The target is a protein annotated as hemo-degrading, from Selenomonadales, possibly one domain of it: MDNITLALAKKIADYAEATVAGEYGRKPFSVAVCDKDGFLVLFHKLDGAKLLTISLTPNKAYTAARMGVSTADFLRRLQQENLNIAYFADDKFVAMPGGVPVYNDKQQVIGAVGIGGLKEDGEVAAKVAAAVVHL

The starting binder is a nanobody, numbered sequentially rather than by an antibody scheme: QVQLQESGGGLVQAGGSLRLSCAASGRTFSINSIGWFRQAPGTEREFVAAIIWDVSVTYYADSVKGRFTISIDKAKNTVYLQMNSLKPEDTAVYYCAAKLAGSSSDDYDYWGQGTQVTVSS

A model of the two together, with the target as the first chain:
């Protein structure tokens, strides 16, 4: 598979919800899945998730797909190199942890997942992305 | 901008074990994956194993599956290759390599100097 499909995006979203319910206290959150070019494929806002997550969560997935790194690592780059995110000339870029690229069995990015509304956004996103090869 | 240093090579009897280390320094936030490669005299360089830095997804060549394990300690910026059940055919110089995020190439961008592994009968 060289690009995320809707069918896979649905499995990713279901896995994210099950993971949060089982391991993170069934907290409300949002999940977004985009394709390898950063185009949104799926967005789920669980009941009670904060309004901020509606824009932020898709933008985390977008950023991870376009940069090819997690938004946590993007944040570290900005801090270590003393860069302003606006220098990247993309209003959709965000550096909040919770966006992670999704890989196929050939080490190629096929899309990204975004998690929003949890303190553990980055941890959940990484766990979900790592599981994709088994879904 | 990324520097890689291998260590842990040496001489070992067939059936033995070694652990290789690849310490990364510099702009490690830019690393997408770390791979291990090996080259014996008179042969082409061969892929051994790789790990995705952010998510710890692992990949293995068929010739090493079940015997070698790649892992990462992000706090130390170090990738490990645990080599068990070593065979004389595993004798080679082992290299670690880094592929940067956003690279359009399948090529690895930075390479270590290599560490010799010799497996005796």
């Amino acid at each position: 598979m060289d690009n995320i499909t809707l069918a896979l995006a649905k499995k990713i979203a279901d896995y994210a919800e099950a993971t949060v319910a089982g391991e993170y206290g069934r907290k409300p959150f949002s999940v977004a899945v985009c394709d390898k070019d950063g185009f949104l494929v799926l967005f789920h806002k669980l009941d009670g998730a904060k309004l901020l997550t509606i824009s932020l969560t898709p933008n985390k997935a977008y950023t991870a797909a376009r940069m090819g790194v997690s938004t946590a690592d993007f944040l570290r780059r900005l801090q270590q190199e003393n860069l302003n995110i606006a220098y990247f000339a993309d209003d959709k870029f965000v550096a909040m942890p919770g966006g992670v690229p999704v890989y196929n069995d050939k080490q190629q990015v096929i899309g990204a997942v975004g998690i929003g509304g949890l303190k553990e956004d980055g941890e959940v996103a990484a766990k979900v992305a790592a599981a994709v090869v088994h879904l | 901008q990324v520097q890689l240093q291998e260590s842990g090579g040496g001489l070992v009897q067939a059936g033995g074990s070694l652990r290789l280390s690849c310490a990364a320094s510099g702009r490690t936030f830019s690393i997408n994956s770390i791979g291990w490669f090996r080259q014996a005299p008179g042969t082409e360089r061969e892929f051994v194993a790789a790990i995705i830095w952010d998510v710890s997804v692992t990949y293995y060549a068929d010739s090493v599956k079940g015997r070698f394990t790649i892992s990462i300690d992000k706090a130390k910026n170090t990738v490990y290759l645990q080599m068990n059940s070593l065979k004389p055919e595993d004798t080679a110089v082992y290299y670690c390599a880094a592929k940067l995020a956003g690279s359009s190439s399948d090529d690895y961008d930075y390479w270590g100097q290599g560490t010799q592994v010799t497996v005796s009968s």

The site has two neighboring patches. The binder's CDR1 loop meets a polar target helix carrying Asp73, Arg76, Arg77, Gln80 and Glu81. Parts of all three CDR loops gather around the target's Tyr103 and Gln107, with CDR2 also reaching a helix at Ala130. Every structure and binding outcome here is computed, and none is measured.

## Design 1: positions 52 and 55

How does the CDR2 pair Ile52Leu and Val55Phe rate: helpful, harmful or neutral?

Result: Very harmful to predicted binding. In the starting design, Ile52 rests against the target's Tyr103 and Gln107, and Val55 against Val100 and Tyr103. The variant cannot be placed reliably. Changed shape or added bulk may crowd this surface, but neither substitution can be blamed alone.

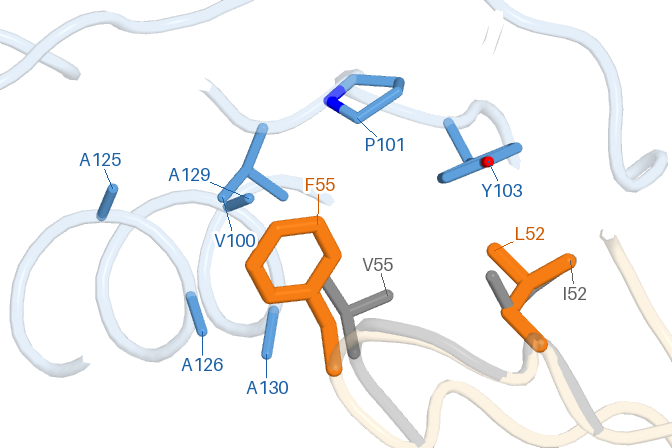
Ile52Leu and Val55Phe overlaid on the earlier pose near the target's Val100 and Tyr103, with old side chains gray, new ones orange and target residues blue. These views use one predicted model apiece and draw its polar contacts as dashes; a bond that most other predictions lack is treated as absent in the text.

## Design 2: positions 33 and 54

Is there a binding penalty for Ser33His with Asp54Arg?

Result: Yes, a large predicted one. Ser33 hydrogen-bonds to the target's Gln107, and Asp54 to the backbone of Ser70. Arginine might seem a good partner for the target's nearby Asp73, but both replacements are bulkier, and no dependable pose emerges.

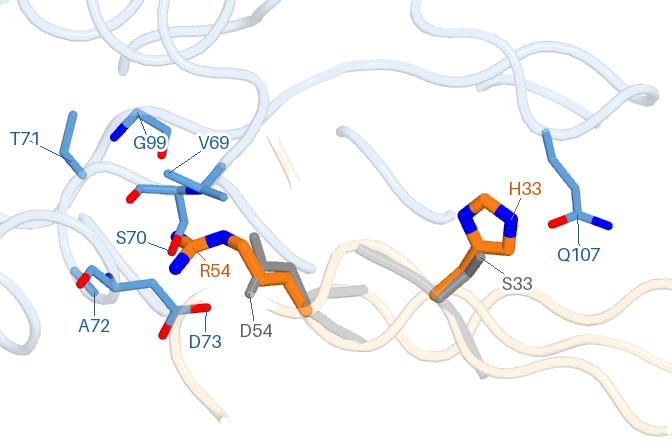
Ser33His and Asp54Arg overlaid on the earlier pose, near the target's Ser70, Asp73 and Gln107.

## Design 3: position 27

Would you expect Arg27Ile to loosen the binder's hold?

Result: Yes, the modelled hold loosens. Arg27 in CDR1 forms a salt bridge with the target's Glu81, while isoleucine finds no lasting contact. The bridge apparently outweighs any repulsion from the target's nearby Arg77.

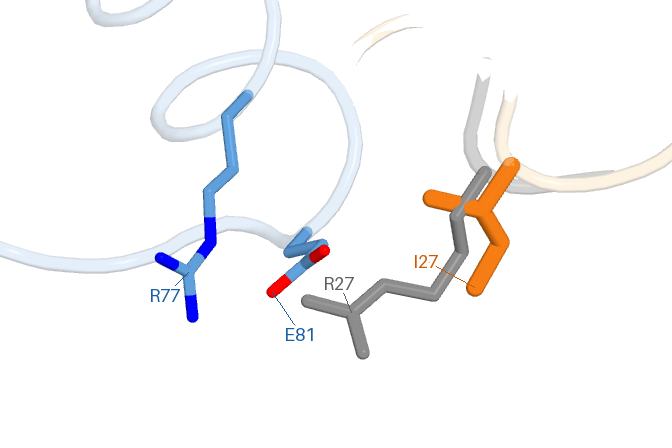
Arg27Ile beside the target's Arg77 and Glu81.

## Design 4: position 29

Does Phe29Tyr help, hurt or make no difference?

Result: It helps predicted binding. Phe29 in CDR1 lies against the target's Arg77, Gln80 and Glu81. Tyrosine keeps those contacts, reaches Arg76 and hydrogen-bonds to Glu81. A ring with a polar tip seems well suited to these long, polar side chains. This design becomes the current lead.

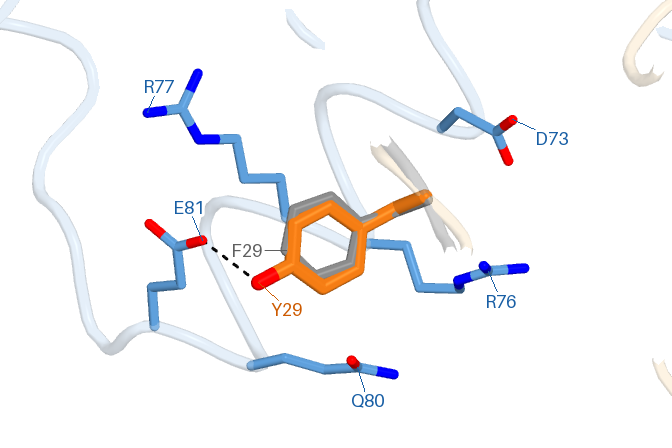
Phe29Tyr among the target's Arg76, Arg77, Gln80 and Glu81.

## Design 5: position 59

Does Tyr59Leu carry a binding cost?

Result: Yes, the prediction worsens. Tyr59 in CDR2 hydrogen-bonds to the target's Asn104 backbone and touches Asp105 and Gln107. Leucine, shorter and without a hydroxyl, keeps only Gln107. The binder's Tyr108 also loses its hydrogen bond to Gln107, and new backbone bonds from binder Ala50 and Val57 to that glutamine apparently fail to compensate.

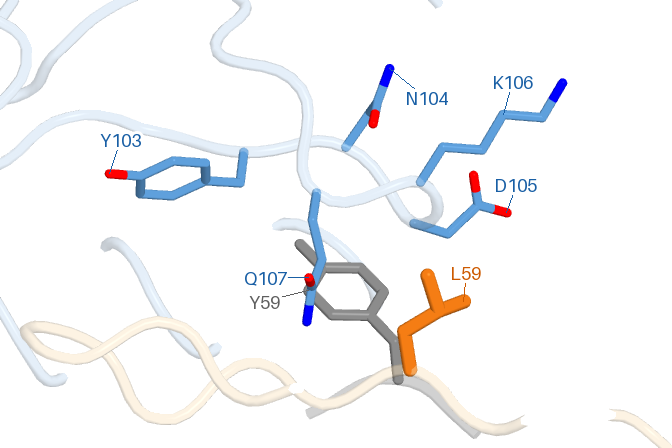
Tyr59Leu beside the target's Asn104, Asp105 and Gln107.

## Design 6: positions 29 and 59

Should Tyr29Thr with Tyr59Ile weaken the grip?

Result: Yes, the predicted grip is far weaker, and the binder's placement becomes uncertain. Each patch loses a hydrogen-bonding ring to a shorter, branched side chain that probably cannot span the gap. Their separate costs are unknown.

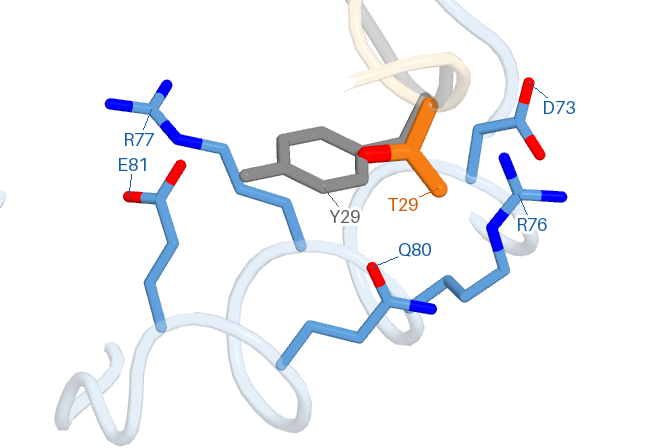
Tyr29Thr overlaid on the earlier pose, facing the target's Arg76, Arg77 and Glu81.

## Design 7: position 99

Is Lys99Tyr a gain, a loss or neutral?

Result: A large predicted loss. Lys99 in CDR3 only grazes the target's Gln107, yet tyrosine leaves the binder without a convincing pose. That faint contact does not explain the result; the ring may disturb the loop itself.

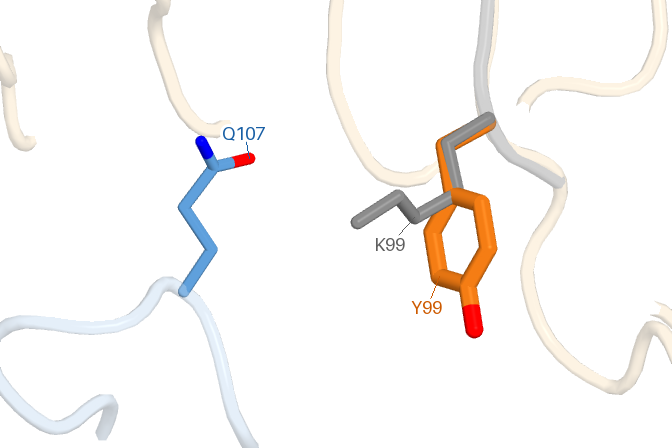
Lys99Tyr overlaid on the earlier pose near the target's Gln107.

## Design 8: positions 27 and 29

Any penalty for Arg27Leu with Tyr29Phe?

Result: Yes, computed binding is weaker. Leucine gives up the salt bridge to the target's Glu81. Phenylalanine still touches Arg77 and Glu81, but loses the hydrogen bond and the contacts with Arg76 and Gln80. Both losses plausibly contribute, consistent with designs 3 and 4.

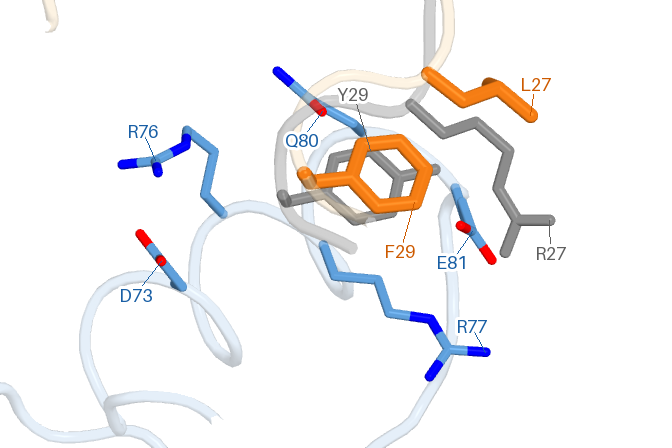
Arg27Leu and Tyr29Phe beside the target's Arg77 and Glu81.

## Design 9: position 29

Would Tyr29His loosen the hold?

Result: Yes, greatly, in the prediction, and no trustworthy pose remains. Histidine is aromatic and can hydrogen-bond, but its smaller ring may neither cover the target's helix nor reach Glu81 as tyrosine does.

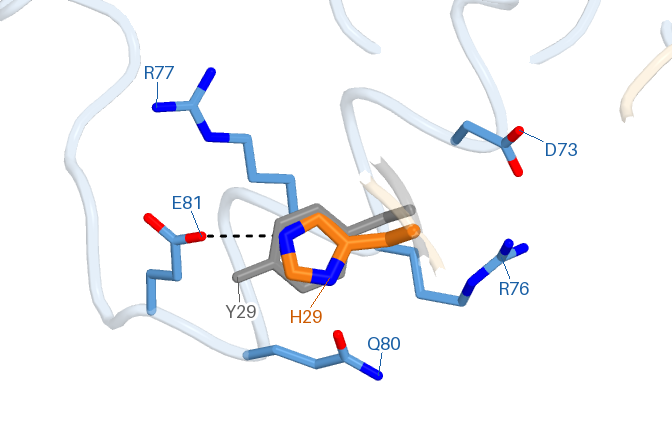
Tyr29His with the target's Arg76, Arg77, Gln80 and Glu81.

## Design 10: position 55

How does Val55Thr rate?

Result: It improves predicted binding. Valine touches the target's Val100, Tyr103 and Ala126, whereas threonine settles against Ala129 and Ala130. Elsewhere, binder Tyr29 gains the target's Asp73, and binder Ser105 the target's Gln108. Threonine is similar in shape but more polar, and shows no new hydrogen bond, so a shift in fit may be the benefit. This is now the current lead.

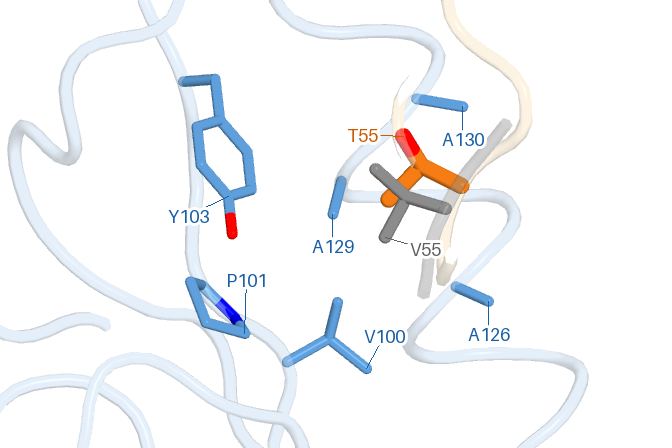
Val55Thr near the target's Tyr103, Ala129 and Ala130.

## Design 11: positions 54 and 57

Do Asp54Ser and Val57Asn cost any binding?

Result: No, they bring a predicted bonus. Serine gives up hydrogen bonds to the target's Ser70, but removes a negative charge near Asp73. Asparagine keeps valine's contact with the target's Ala130 and adds a hydrogen bond to its backbone. Binder Thr55 also picks up the target's Tyr103. Either substitution could be responsible, and both join the current lead.

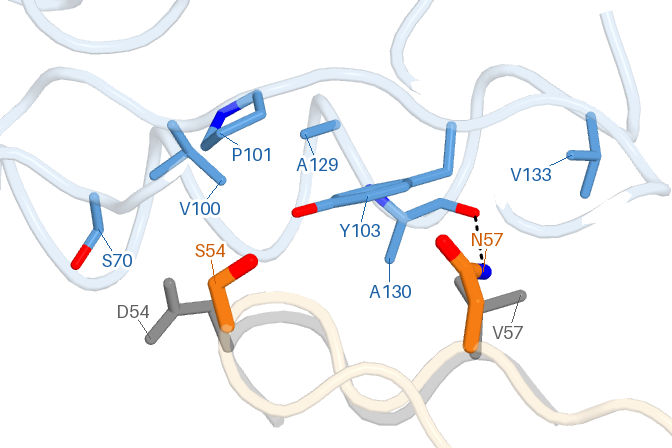
Asp54Ser and Val57Asn near the target's Ser70 and Ala130.

## Design 12: position 29

Would you expect a looser hold from Tyr29Met?

Result: Yes, the modelled hold is much looser. Methionine still touches the target's Asp73, Arg76, Arg77 and Gln80, but loses Glu81 entirely. A flexible chain seems a poor stand-in for a flat ring with a hydroxyl.

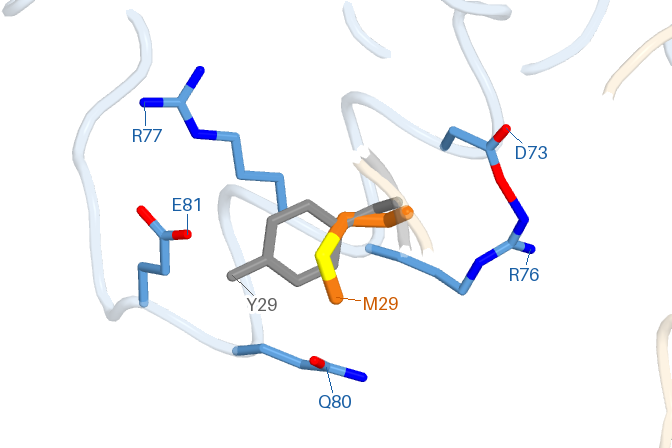
Tyr29Met among the target's Asp73, Arg76, Arg77, Gln80 and Glu81.

## Design 13: position 52

Does Ile52Trp help, hurt or change nothing?

Result: It badly hurts predicted binding, leaving the pose unresolved. Isoleucine nestles against the target's Tyr103 and Gln107, where tryptophan's double ring probably has no room.

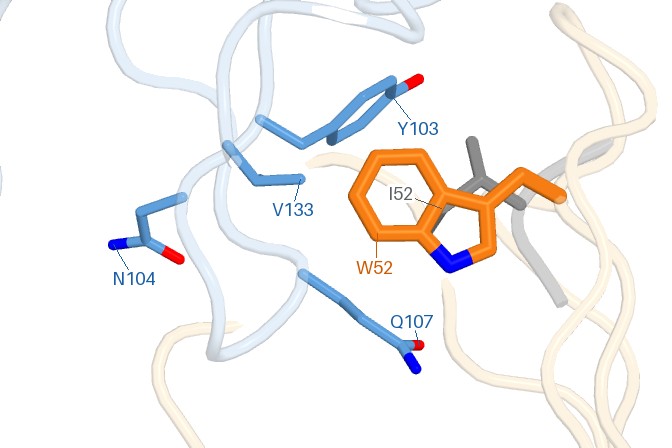
Ile52Trp beside the target's Tyr103 and Gln107.

## Design 14: position 32

Is there a penalty for Asn32Phe?

Result: Yes, a predicted one. Asn32 in CDR1 leans on the target's Tyr103 and hydrogen-bonds to it. Phenylalanine meets Gln107 and Val109 instead, suggesting that it is too large for the spot against Tyr103.

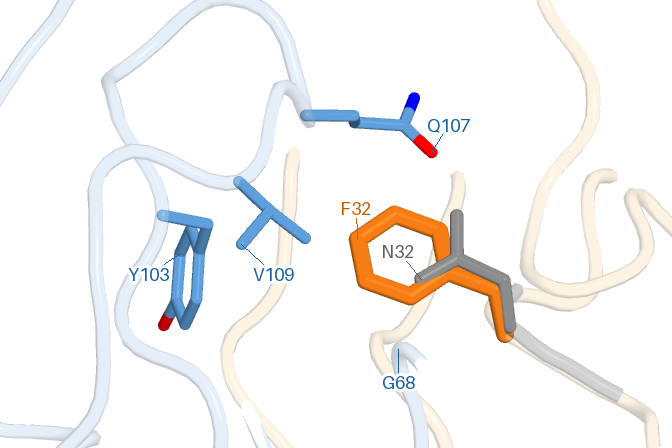
Asn32Phe near the target's Tyr103, Gln107 and Val109.

## Design 15: position 101

Will Ala101Tyr weaken the grip?

Result: Yes, the computed grip weakens. Ala101 in CDR3 touches the target's Gly68. Tyrosine adds Met67 and Arg66, including a hydrogen bond to the Arg66 backbone, but binder Ile52 loses the target's Gln107. The ring may win its contacts by nudging the rest of the binder out of place.

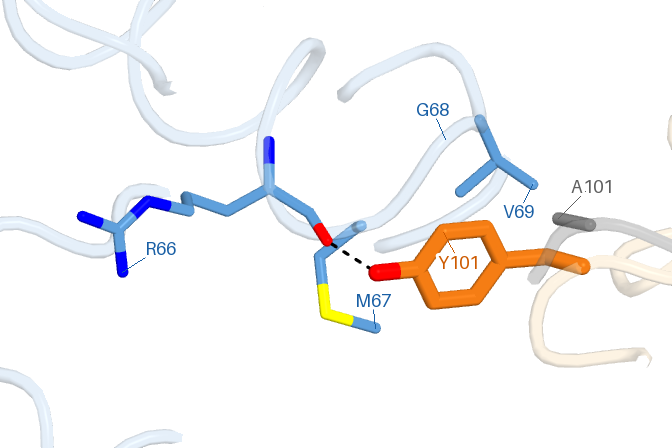
Ala101Tyr beside the target's Arg66, Met67 and Gly68.

## Design 16: position 33

Is Ser33Ile helpful, harmful or neutral?

Result: About neutral in the prediction. Serine's hydrogen bond to the target's Gln107 gives way to a glancing contact. Binder Ile52 also loses that glutamine, and Thr55 loses the target's Tyr103. The contacts do not explain why this costs so little. The current lead keeps serine.

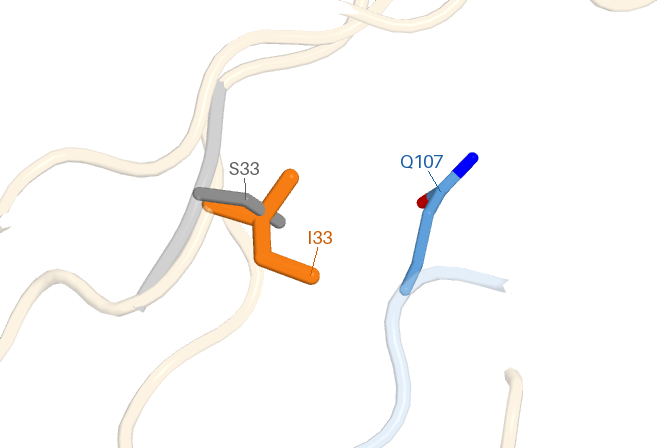
Ser33Ile beside the target's Gln107.

## Design 17: position 29

Any binding cost from Tyr29Arg?

Result: Yes, a steep predicted cost, with no reliable pose. Arginine could in principle pair with the target's Asp73 or Glu81, but it removes the ring and probably brings positive charge close to Arg76 and Arg77.

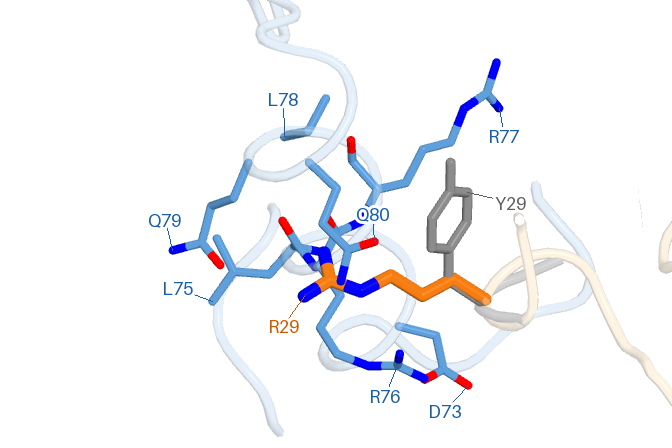
Tyr29Arg overlaid on the earlier pose near the target's Asp73, Arg76 and Arg77.

## Design 18: position 32

Would you expect Asn32Val to loosen the hold?

Result: No, the predicted hold tightens. Valine loses asparagine's hydrogen bond to the target's Tyr103 but, unlike phenylalanine, stays against it. A compact nonpolar group seems to suit that aromatic neighbor better than an amide does. The substitution is kept.

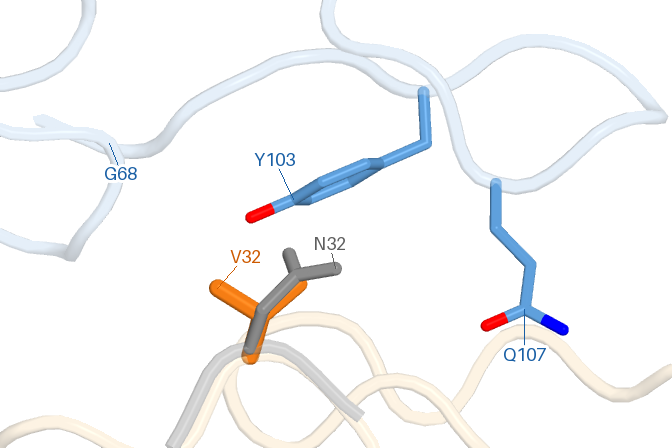
Asn32Val beside the target's Tyr103 and Gln107.

## What this target wants

The best design carries Phe29Tyr, Asn32Val, Asp54Ser, Val55Thr and Val57Asn. It has a confidently modelled interface and far better predicted binding than the start.

Its sequence: QVQLQESGGGLVQAGGSLRLSCAASGRTYSIVSIGWFRQAPGTEREFVAAIIWSTSNTYYADSVKGRFTISIDKAKNTVYLQMNSLKPEDTAVYYCAAKLAGSSSDDYDYWGQGTQVTVSS

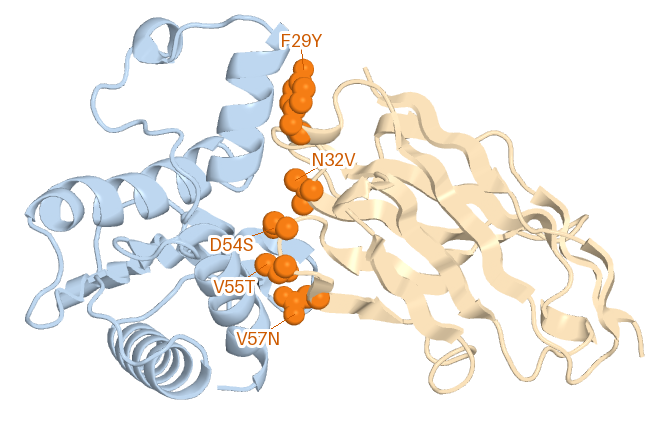
The final complex, with the target pale blue, the binder pale orange and side chains that differ from the start as orange spheres.

At the polar helix, the predictions favor binder Arg27 and Tyr29, both engaging the target's Glu81. Position 29 is especially demanding: phenylalanine is second best, while histidine, methionine and arginine fall far short.

Around the target's Tyr103 and Gln107, they favor compact nonpolar side chains at binder positions 32 and 52, with Tyr59 reaching the target's Asn104 backbone. Binder Ser33 and Tyr108 hydrogen-bond to that same glutamine, though position 33 tolerates isoleucine and 108 is untested. Toward the target's Ala129 and Ala130, small polar residues are preferred: binder Thr55, plus Ser54 and Asn57, which are supported only as a pair.

The predictions argue against nonpolar replacements for binder Arg27 or Tyr59, and against large rings at positions 32, 52, 99 and 101, even where a ring makes new contacts.